The target is precorrin methylase from Streptomyces, possibly a single domain of it.

Target sequence: MESVTRAGAHPEPSVASASAPMAPDAPTPSLPCPGLVVGVGAGRGVSVGEVTGLIRRTLDGAGLSVCEVVELATVEGKADEPGLVAAAARLGVPLRGYGAAALASVAVPSPSETALTTVGTPSVAEAAALLATGPGGEMLVPKRKSEPRGRPARATCAIARRGKHGQGGQR

Starting binder sequence: DLIYQEEDEEEDRYTQVYYKKKGDREYYVVTDTYKKDGKWYKIINYVDIDKDGRRIVYRKERELN

Folding the sequences together gives this model.
């Protein structure tokens, strides 16, 4: 076994490679405290501007900062929706899709018959936010809809805070 | 590989999403190009898809030209 001659000389931030290894590349808000999860629901073809605008406006209205967000959560069929993928990229946070059956088992404050009939859960945004926070999670902002001018809303979001015992799924 | 693009002419902003698969690895590349104060900026984010369904954002690069 080759002995490691680079005792601790950790690389280099080979800036070249793109990246700073800065950061555990982690999603920016890799915080030690409980973080926020934003659950998102989206209609097909939703624009990245509509999604990001809704999320930022909802955070601002609740006095919350995007830096506290550790995850965007949605239903698995929407995790490949390009407007959501692009929104996660713009915000610099992970996006995760959760199974529809698991979401359907979550009690939510603002159930929606439309979401229940189309995706099998009463509210994708609220259910995903609560499911992603784990046991002890707390809803801070119930479902909010985007308000695009002159067209139907295609985005919803809700904000929950992770519970203490599930902090980041520590080891 | 380009699966989505969006132009916001009022904001001079363009977003493109690419999907890529190399072997068992799947990821997106999201580019966001915009104009501010007469200059164009571009942000490139890589979004990996892990087996748990997470899309993890990495390596944000910004080209200022």
């Amino acid at each position: 076994m080759e002995s490691v001659t680079r005792a601790g000389a950790h690389p280099e931030p080979s800036v070249a490679s793109a990246s700073a290894p800065m950061a555990p590349d982690a999603p920016t808000p890799s915080l030690p405290c409980p973080g926020l999860v934003v659950g998102v629901g989206a209609g097909r073809g939703v624009s990245v501007g509509e999604v990001t605008g809704l999320i930022r406006r909802t955070l601002d209205g609740a006095g919350l900062s995007v830096c506290e967000v550790v995850e965007l959560a949605t239903v698995e069929g929407k995790a490949d929706e390009p407007g959501l993928v692009a929104a996660a990229a713009r915000l610099g946070v992970p996006l995760r899709g959760y199974g529809a059956a698991a979401l359907a088992s979550v009690a939510v404050p603002s159930p929606s018959e439309t979401a229940l009939t189309t995706v099998g859960t009463p509210s994708v945004a609220e259910a995903a936010a609560l499911l992603a926070t784990g046991p002890g999670g707390e809803m801070l902002v119930p479902k909010r809809k985007s308000e695009p001018r002159g067209r139907p809303a295609r985005a919803t979001c809700a904000i929950a805070r992770r519970g203490k015992h599930g902090q980041g799924g520590q080891r | 590989d380009l699966i989505y693009q969006e132009e916001d002419e009022e904001e001079d902003r363009y977003t493109q999403v690419y999907y890529k698969k190399k072997g068992d690895r799947e990821y997106y590349v999201v580019t966001d190009t915009y104009k501010k104060d007469g200059k164009w900026y571009k942000i490139i984010n890589y979004v990996d898809i892990d087996k748990d369904g997470r899309r993890i954002v990495y390596r944000k690069e910004r080209e200022l030209n």

All structures here are computer models, and the binding effects are predicted from them, not measured.

## Trial 1

The binder takes three edits: Arg13 to Gly, Val47 to Ser and Lys60 to Arg. Arg13 lies against the target's like-charged Arg90, Val47 touches target Val85, and Lys60 has no lasting contact.

With these edits, the predicted hold on the target loosens sharply, and no reliable pose emerges. Glycine and serine may cost both packing and strand stability. The starting design remains the parent sequence.

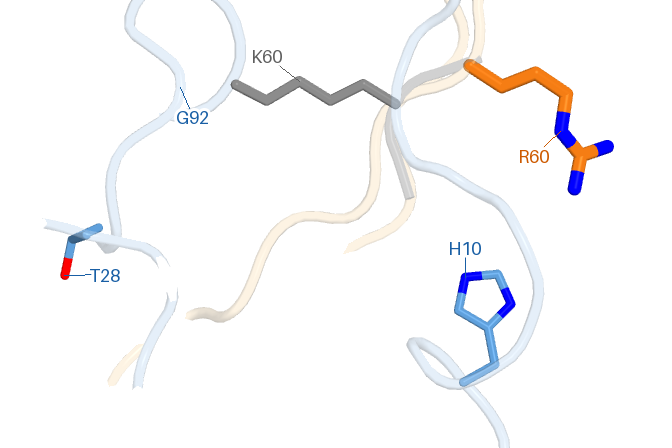
Lys60 to Arg near target His10, Thr28 and Gly92, with the old side chain gray, the new one orange and target residues blue. The close-ups each come from a single predicted structure, whose polar contacts are dashed; the description keeps to bonds found in a majority of the models.

## Trial 2

The edits are Ile3 to Val, Glu11 to Asp and Arg54 to Thr. Ile3 rests on target Pro82, loop residue Glu11 has no regular partner, and Arg54 meets target Arg96.

These edits leave predicted binding about as it is, and are dropped. Val3 and Thr54 keep the old packing partners. The like-charge pairing disappears, but binder Thr15 leaves target Val48 and binder Arg55 stops packing on target Leu95, perhaps cancelling any benefit.

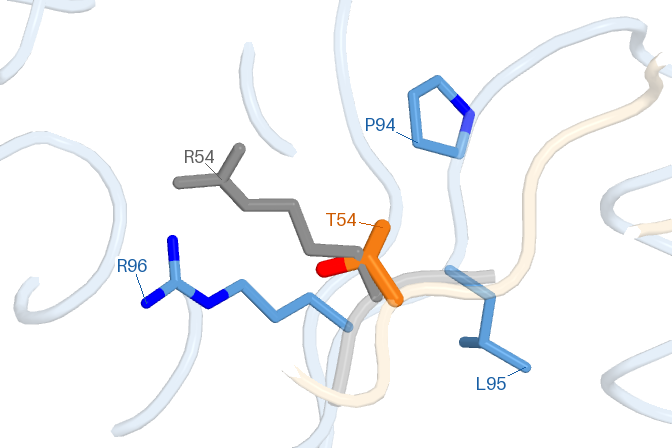
Arg54 to Thr beside target Pro94, Leu95 and Arg96.

## Trial 3

This trial changes Tyr28 to Phe, Asp32 to Asn and Asn45 to Pro. Tyr28 hydrogen-bonds to target Asp80 and touches target Val85, Asp32 forms a salt bridge with target Arg90, and Asn45 contacts target Ala89.

Predicted binding worsens greatly, with no dependable pose. Phenylalanine lacks the hydroxyl, asparagine lacks the charge, and proline disrupts strands, so any of them could be responsible.

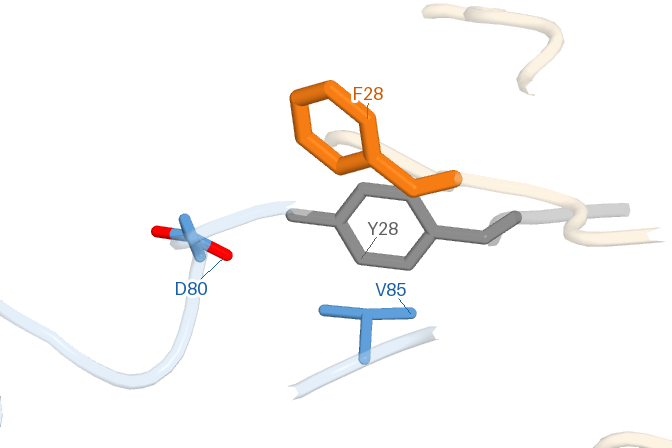
Tyr28 to Phe, overlaid on the parent's pose, with target Asp80 and Val85.

## Trial 4

The edits are Tyr28 to Arg, Val30 to Ala and Asp52 to His. Tyr28 contacts target Asp80 and Val85, Val30 sits on the target's helical Ala86 and Ala89, and Asp52 grazes target Arg96.

The binder's modelled hold becomes far looser, and its placement is uncertain. Losing the ring and shrinking the valine plausibly removes nonpolar cover from the target helix.

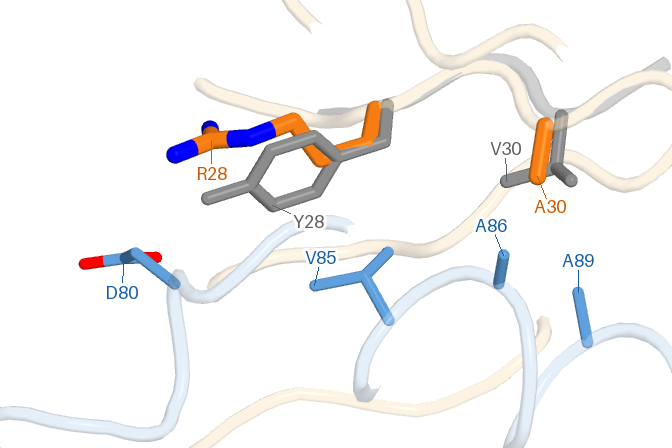
Tyr28 to Arg and Val30 to Ala, overlaid on the parent's pose, with target Asp80, Val85, Ala86 and Ala89.

## Trial 5

This trial changes Arg13 to Gln, Asp52 to Asn and Arg55 to Lys. Arg13 touches target Arg90, and Asp52 skims target Arg96. Arg55 packs against target Ala79 and Leu95, salt-bridges to target Asp80 and pairs its backbone with that of Leu95.

Together the edits strengthen predicted binding, and this becomes the parent sequence. Gln13 and Asn52 keep their partners, while Lys55 only brushes target Pro94. Binder Arg54 leaves target Arg96 and takes over Arg55's role, suggesting that the strand slides by one residue. Binder Tyr4 and Glu6 gain packing on target Val48. The new fit and reduced charge repulsion may both help, but no edit can be singled out.

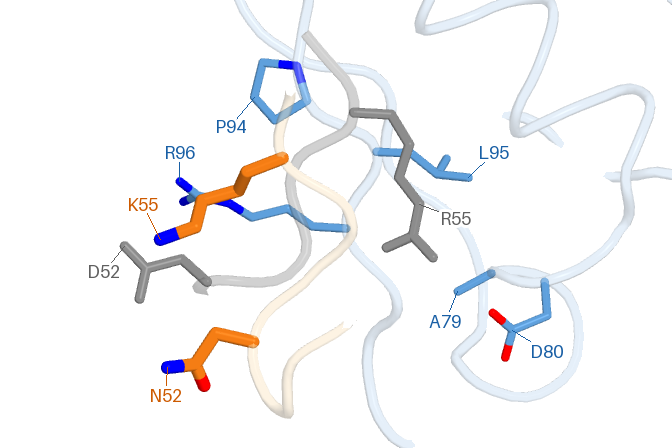
Arg55 to Lys and Asp52 to Asn, with target Ala79, Asp80, Pro94, Leu95 and Arg96.

## Trial 6

The edit is Ile56 to Glu. On the binder's last strand, Ile56 now rests against target Gly92 and Val93.

Binding is predicted to worsen. Glu56 hardly reaches Gly92, and the pose shifts, breaking the hydrogen bond from binder Arg59 to the backbone of target Ala89. A carboxylate probably suits this uncharged patch poorly.

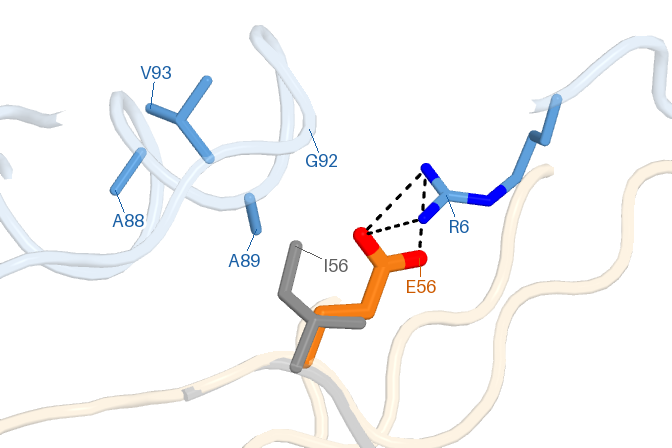
Ile56 to Glu near target Ala88, Ala89, Gly92 and Val93.

## Trial 7

The edits are Tyr4 to Phe, Val30 to Ala and Arg59 to Met. Tyr4 touches target Val48 and Pro82 and hydrogen-bonds to the Val48 backbone. Val30 covers target Ala86 and Ala89, and Arg59 bonds to the Ala89 backbone.

The predicted hold loosens a great deal. Phe4 keeps the packing and adds target Gly83, but Ala30 scarcely touches Ala89 and Met59 loses the bond. Binder Arg54 also gives up target Ala79, Asp80 and Leu95, although binder Lys55 picks up Asp80. A weaker grip on the helix is a likely contributor.

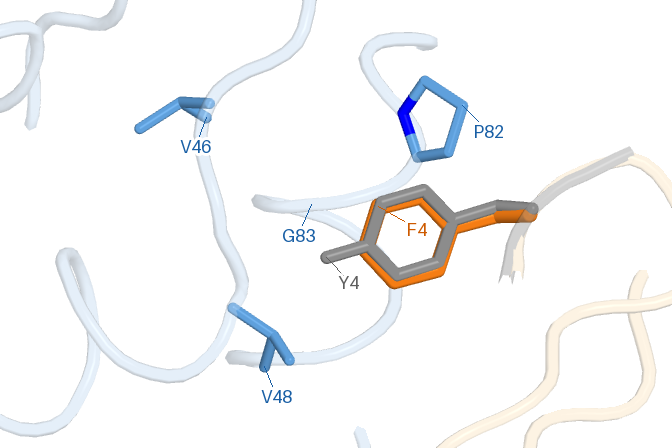
Tyr4 to Phe, the old binder overlaid on the new pose, with target Val46, Val48, Pro82 and Gly83.

## Trial 8

This trial changes Glu6 to Arg, Gln13 to His and Lys36 to Asp. Glu6 hydrogen-bonds to target Ser47 and the backbone of target Val48 and Gly49. Gln13 touches target Arg90, and Lys36 has no settled contact.

The edits weaken computed binding, and the binder adopts a different pose. Arg6 touches Ser47 and bonds to the backbone of target Gly45, His13 only grazes Arg90, and Asp36 stays free. Arginine probably cannot replace a carboxylate that accepts hydrogen bonds at the start of a helix.

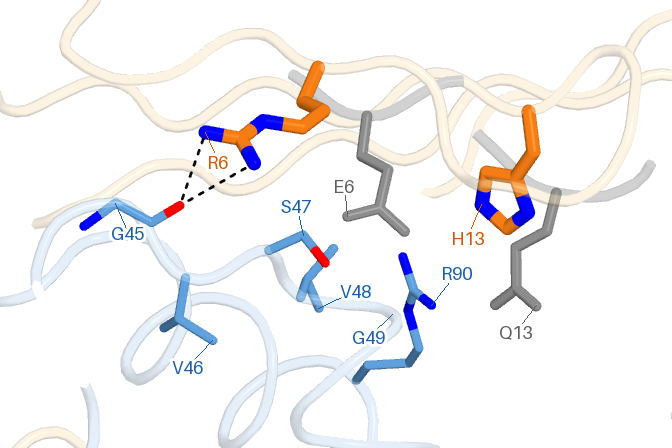
Glu6 to Arg and Gln13 to His, with target Gly45 through Gly49 and Arg90.

## Trial 9

The edit is Tyr4 to Trp. The tyrosine, on the first strand, contacts target Val48 and Pro82.

Predicted binding holds about level, and the parent sequence stays. Trp4 keeps Pro82 but trades Val48, hydrogen bond included, for target Gly45 and Val46. This site seems to have room for a larger ring without rewarding it.

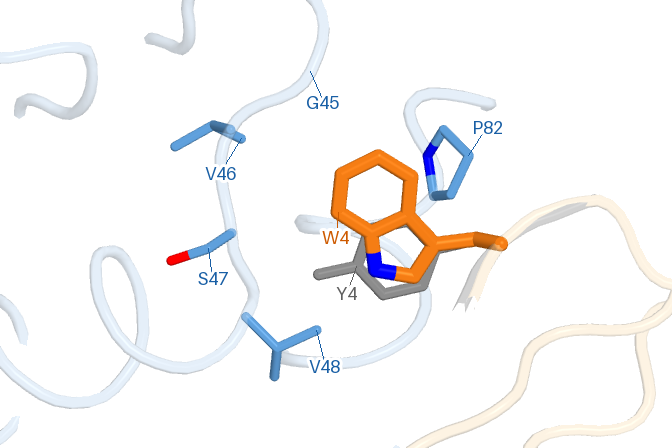
Tyr4 to Trp, the old binder overlaid on the new pose, with target Gly45 through Val48 and Pro82.

## Trial 10

The edit is Val17 to Tyr. This second-strand valine lightly touches target Pro82 and Ala86.

The modelled hold loosens sharply. Tyr17 packs against target Pro82 and Val85, but binder Ile3, Gln13 and Tyr28 lose their packing on target Pro82, Arg90 and Asp80, respectively. The bulky ring appears to wedge its neighbors away.

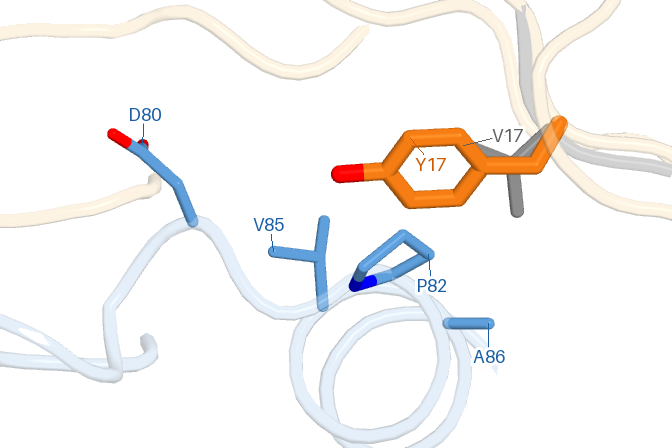
Val17 to Tyr, the old binder overlaid on the new pose, with target Asp80, Pro82, Val85 and Ala86.

## Trial 11

The edit is Gly53 to Asn. At the start of the last strand, Gly53 makes only glancing contact with target Leu95 and Arg96.

The edit strengthens predicted binding and joins the parent sequence. Asn53 packs against Arg96 and hydrogen-bonds to it, while binder Asn52 gains target Gly97. A neutral polar side chain likely extends the interface without repelling the arginine.

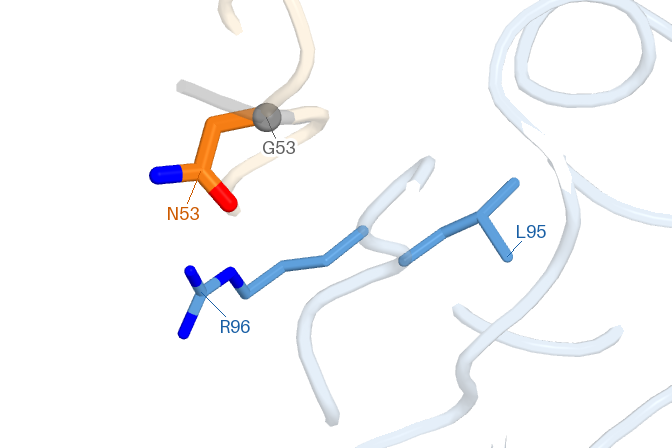
Gly53 to Asn, the old binder overlaid on the new pose, with target Leu95 and Arg96.

## Trial 12

The edits are Glu6 to Ala, Tyr27 to Ala and Ile56 to Phe. Glu6 bonds to target Ser47, Val48 and Gly49, Tyr27 has no consistent contact, and Ile56 touches target Gly92 and Val93.

Binding worsens in the prediction. Phe56 keeps both partners, but neither alanine engages the target, and binder Asn53 loses its bond to target Arg96. The missing Glu6 hydrogen bonds are a plausible cause, though not an isolated one.

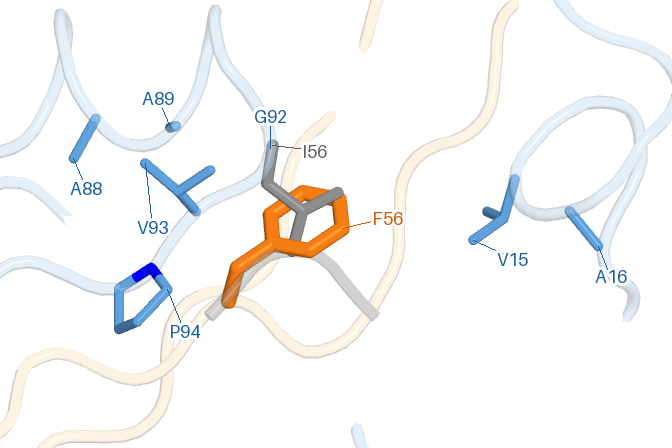
Ile56 to Phe near target Ala88, Ala89, Gly92, Val93 and Pro94.

## Trial 13

This trial changes Tyr28 to Thr, Val30 to Thr and Arg59 to Gln. Tyr28 contacts target Asp80 and Val85, Val30 covers target Ala86 and Ala89, and Arg59 bonds to the Ala89 backbone.

The predicted hold becomes much looser, and no trustworthy pose is found. Thr28 is probably too short to reach Asp80, and Thr30 would bring a hydroxyl to a nonpolar surface.

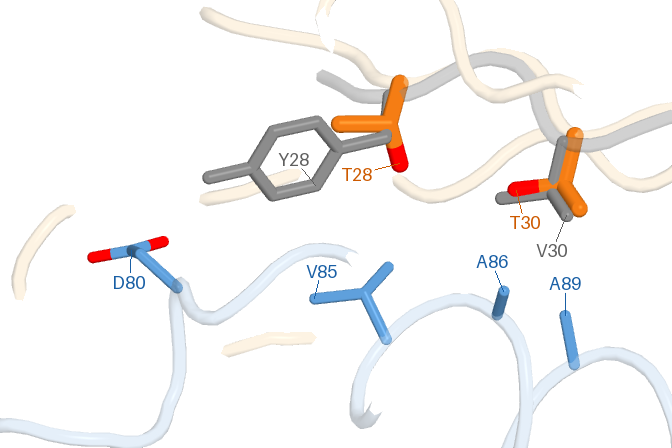
Val30 to Thr and Tyr28 to Thr, overlaid on the parent's pose, with target Asp80, Val85, Ala86 and Ala89.

## Trial 14

The edit is Lys22 to Phe. This second-strand lysine makes no sustained contact with the target.

The edit leaves predicted binding much as it is, and is not kept. Phe22 also stays clear of the target, which probably explains the indifference.

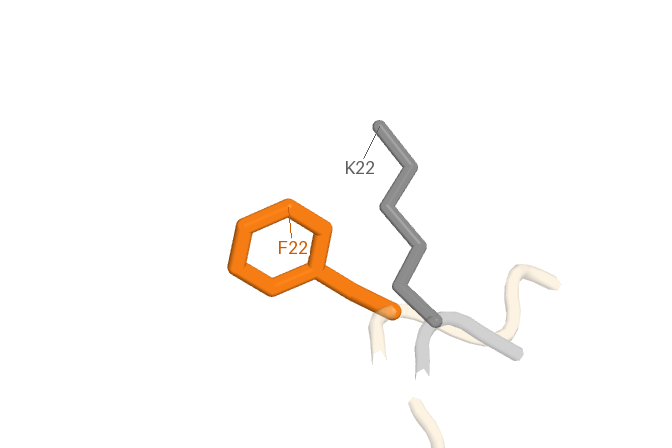
Lys22 to Phe, the old binder overlaid on the new pose, with no target residue near enough to draw.

## Trial 15

The edits are Tyr4 to Phe, Gln13 to Arg and Asp32 to Glu. Tyr4 contacts target Val48 and Pro82. Gln13 touches target Arg90, and Asp32 forms a salt bridge with it.

Predicted binding improves, giving a new parent sequence. Phe4 loses the hydrogen bond but packs against target Val48, Pro82 and Gly83. The longer Glu32 keeps the salt bridge and adds packing on Arg90, perhaps offsetting the like charge of the restored Arg13. Binder Asn53 loses its hydrogen bond to target Arg96. The edits' separate shares are unknown, but Phe4 alone seems unlikely to explain trial 7.

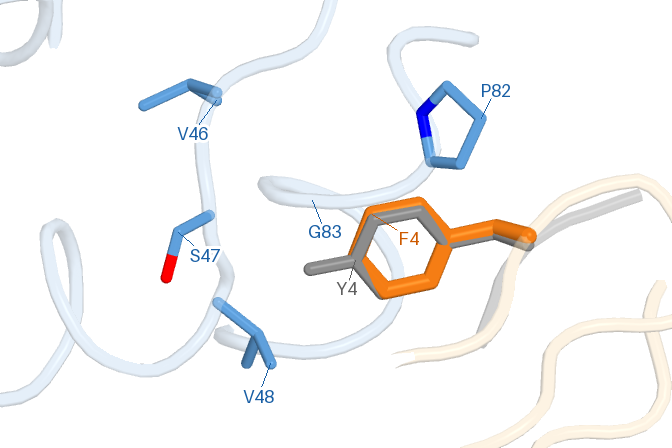
Tyr4 to Phe with target Val46, Ser47, Val48, Pro82 and Gly83.

## Trial 16

The edit is Glu6 to Tyr. The glutamate hydrogen-bonds to target Ser47 and the backbone of target Val48 and Gly49.

The binder's hold is predicted to loosen. Tyr6 packs against the same residues without those bonds, and binder Phe4 slips from Val48 to Ser47. Packing seems a poor substitute for the carboxylate here.

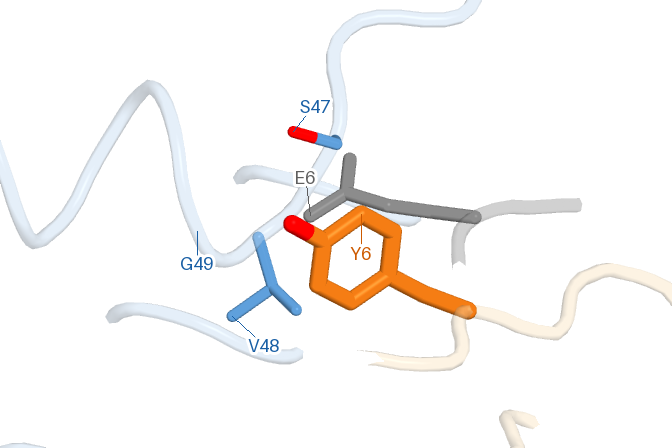
Glu6 to Tyr with target Ser47, Val48 and Gly49.

## What the predictions favor

The best design comes from trial 15. It has a confidently modelled interface and far better predicted binding than the start, and carries Tyr4 to Phe, Asp32 to Glu, Asp52 to Asn, Gly53 to Asn and Arg55 to Lys.

Final sequence: DLIFQEEDEEEDRYTQVYYKKKGDREYYVVTETYKKDGKWYKIINYVDIDKNNRKIVYRKERELN

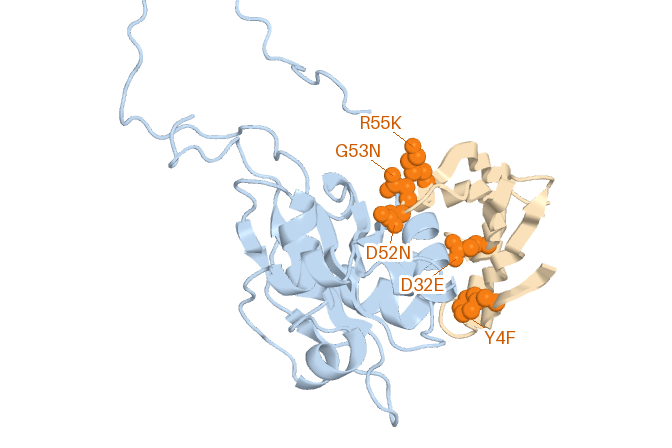
The final complex, with the target pale blue, the binder pale orange and side chains that differ from the start as orange spheres.

The predictions favor a binder sheet that covers the target helix from Pro82 to Arg90. Binder Tyr28 meets target Asp80 and Val85, and binder Val30 covers target Ala86 and Ala89. Every variant altering either fares far worse, though always alongside other edits. An acid at binder position 32 complements target Arg90.

On one flank, the models favor an aromatic ring at binder position 4 against target Pro82, and glutamate at position 6 to bond with target Ser47 through Gly49. On the other, they favor binder Asn53 against target Arg96, binder Arg54 pairing with target Asp80 and Leu95, and a nonpolar residue at binder position 56.

The changes to avoid are a bulky ring at binder position 17, an acid at 56, and loss of the carboxylate at 6.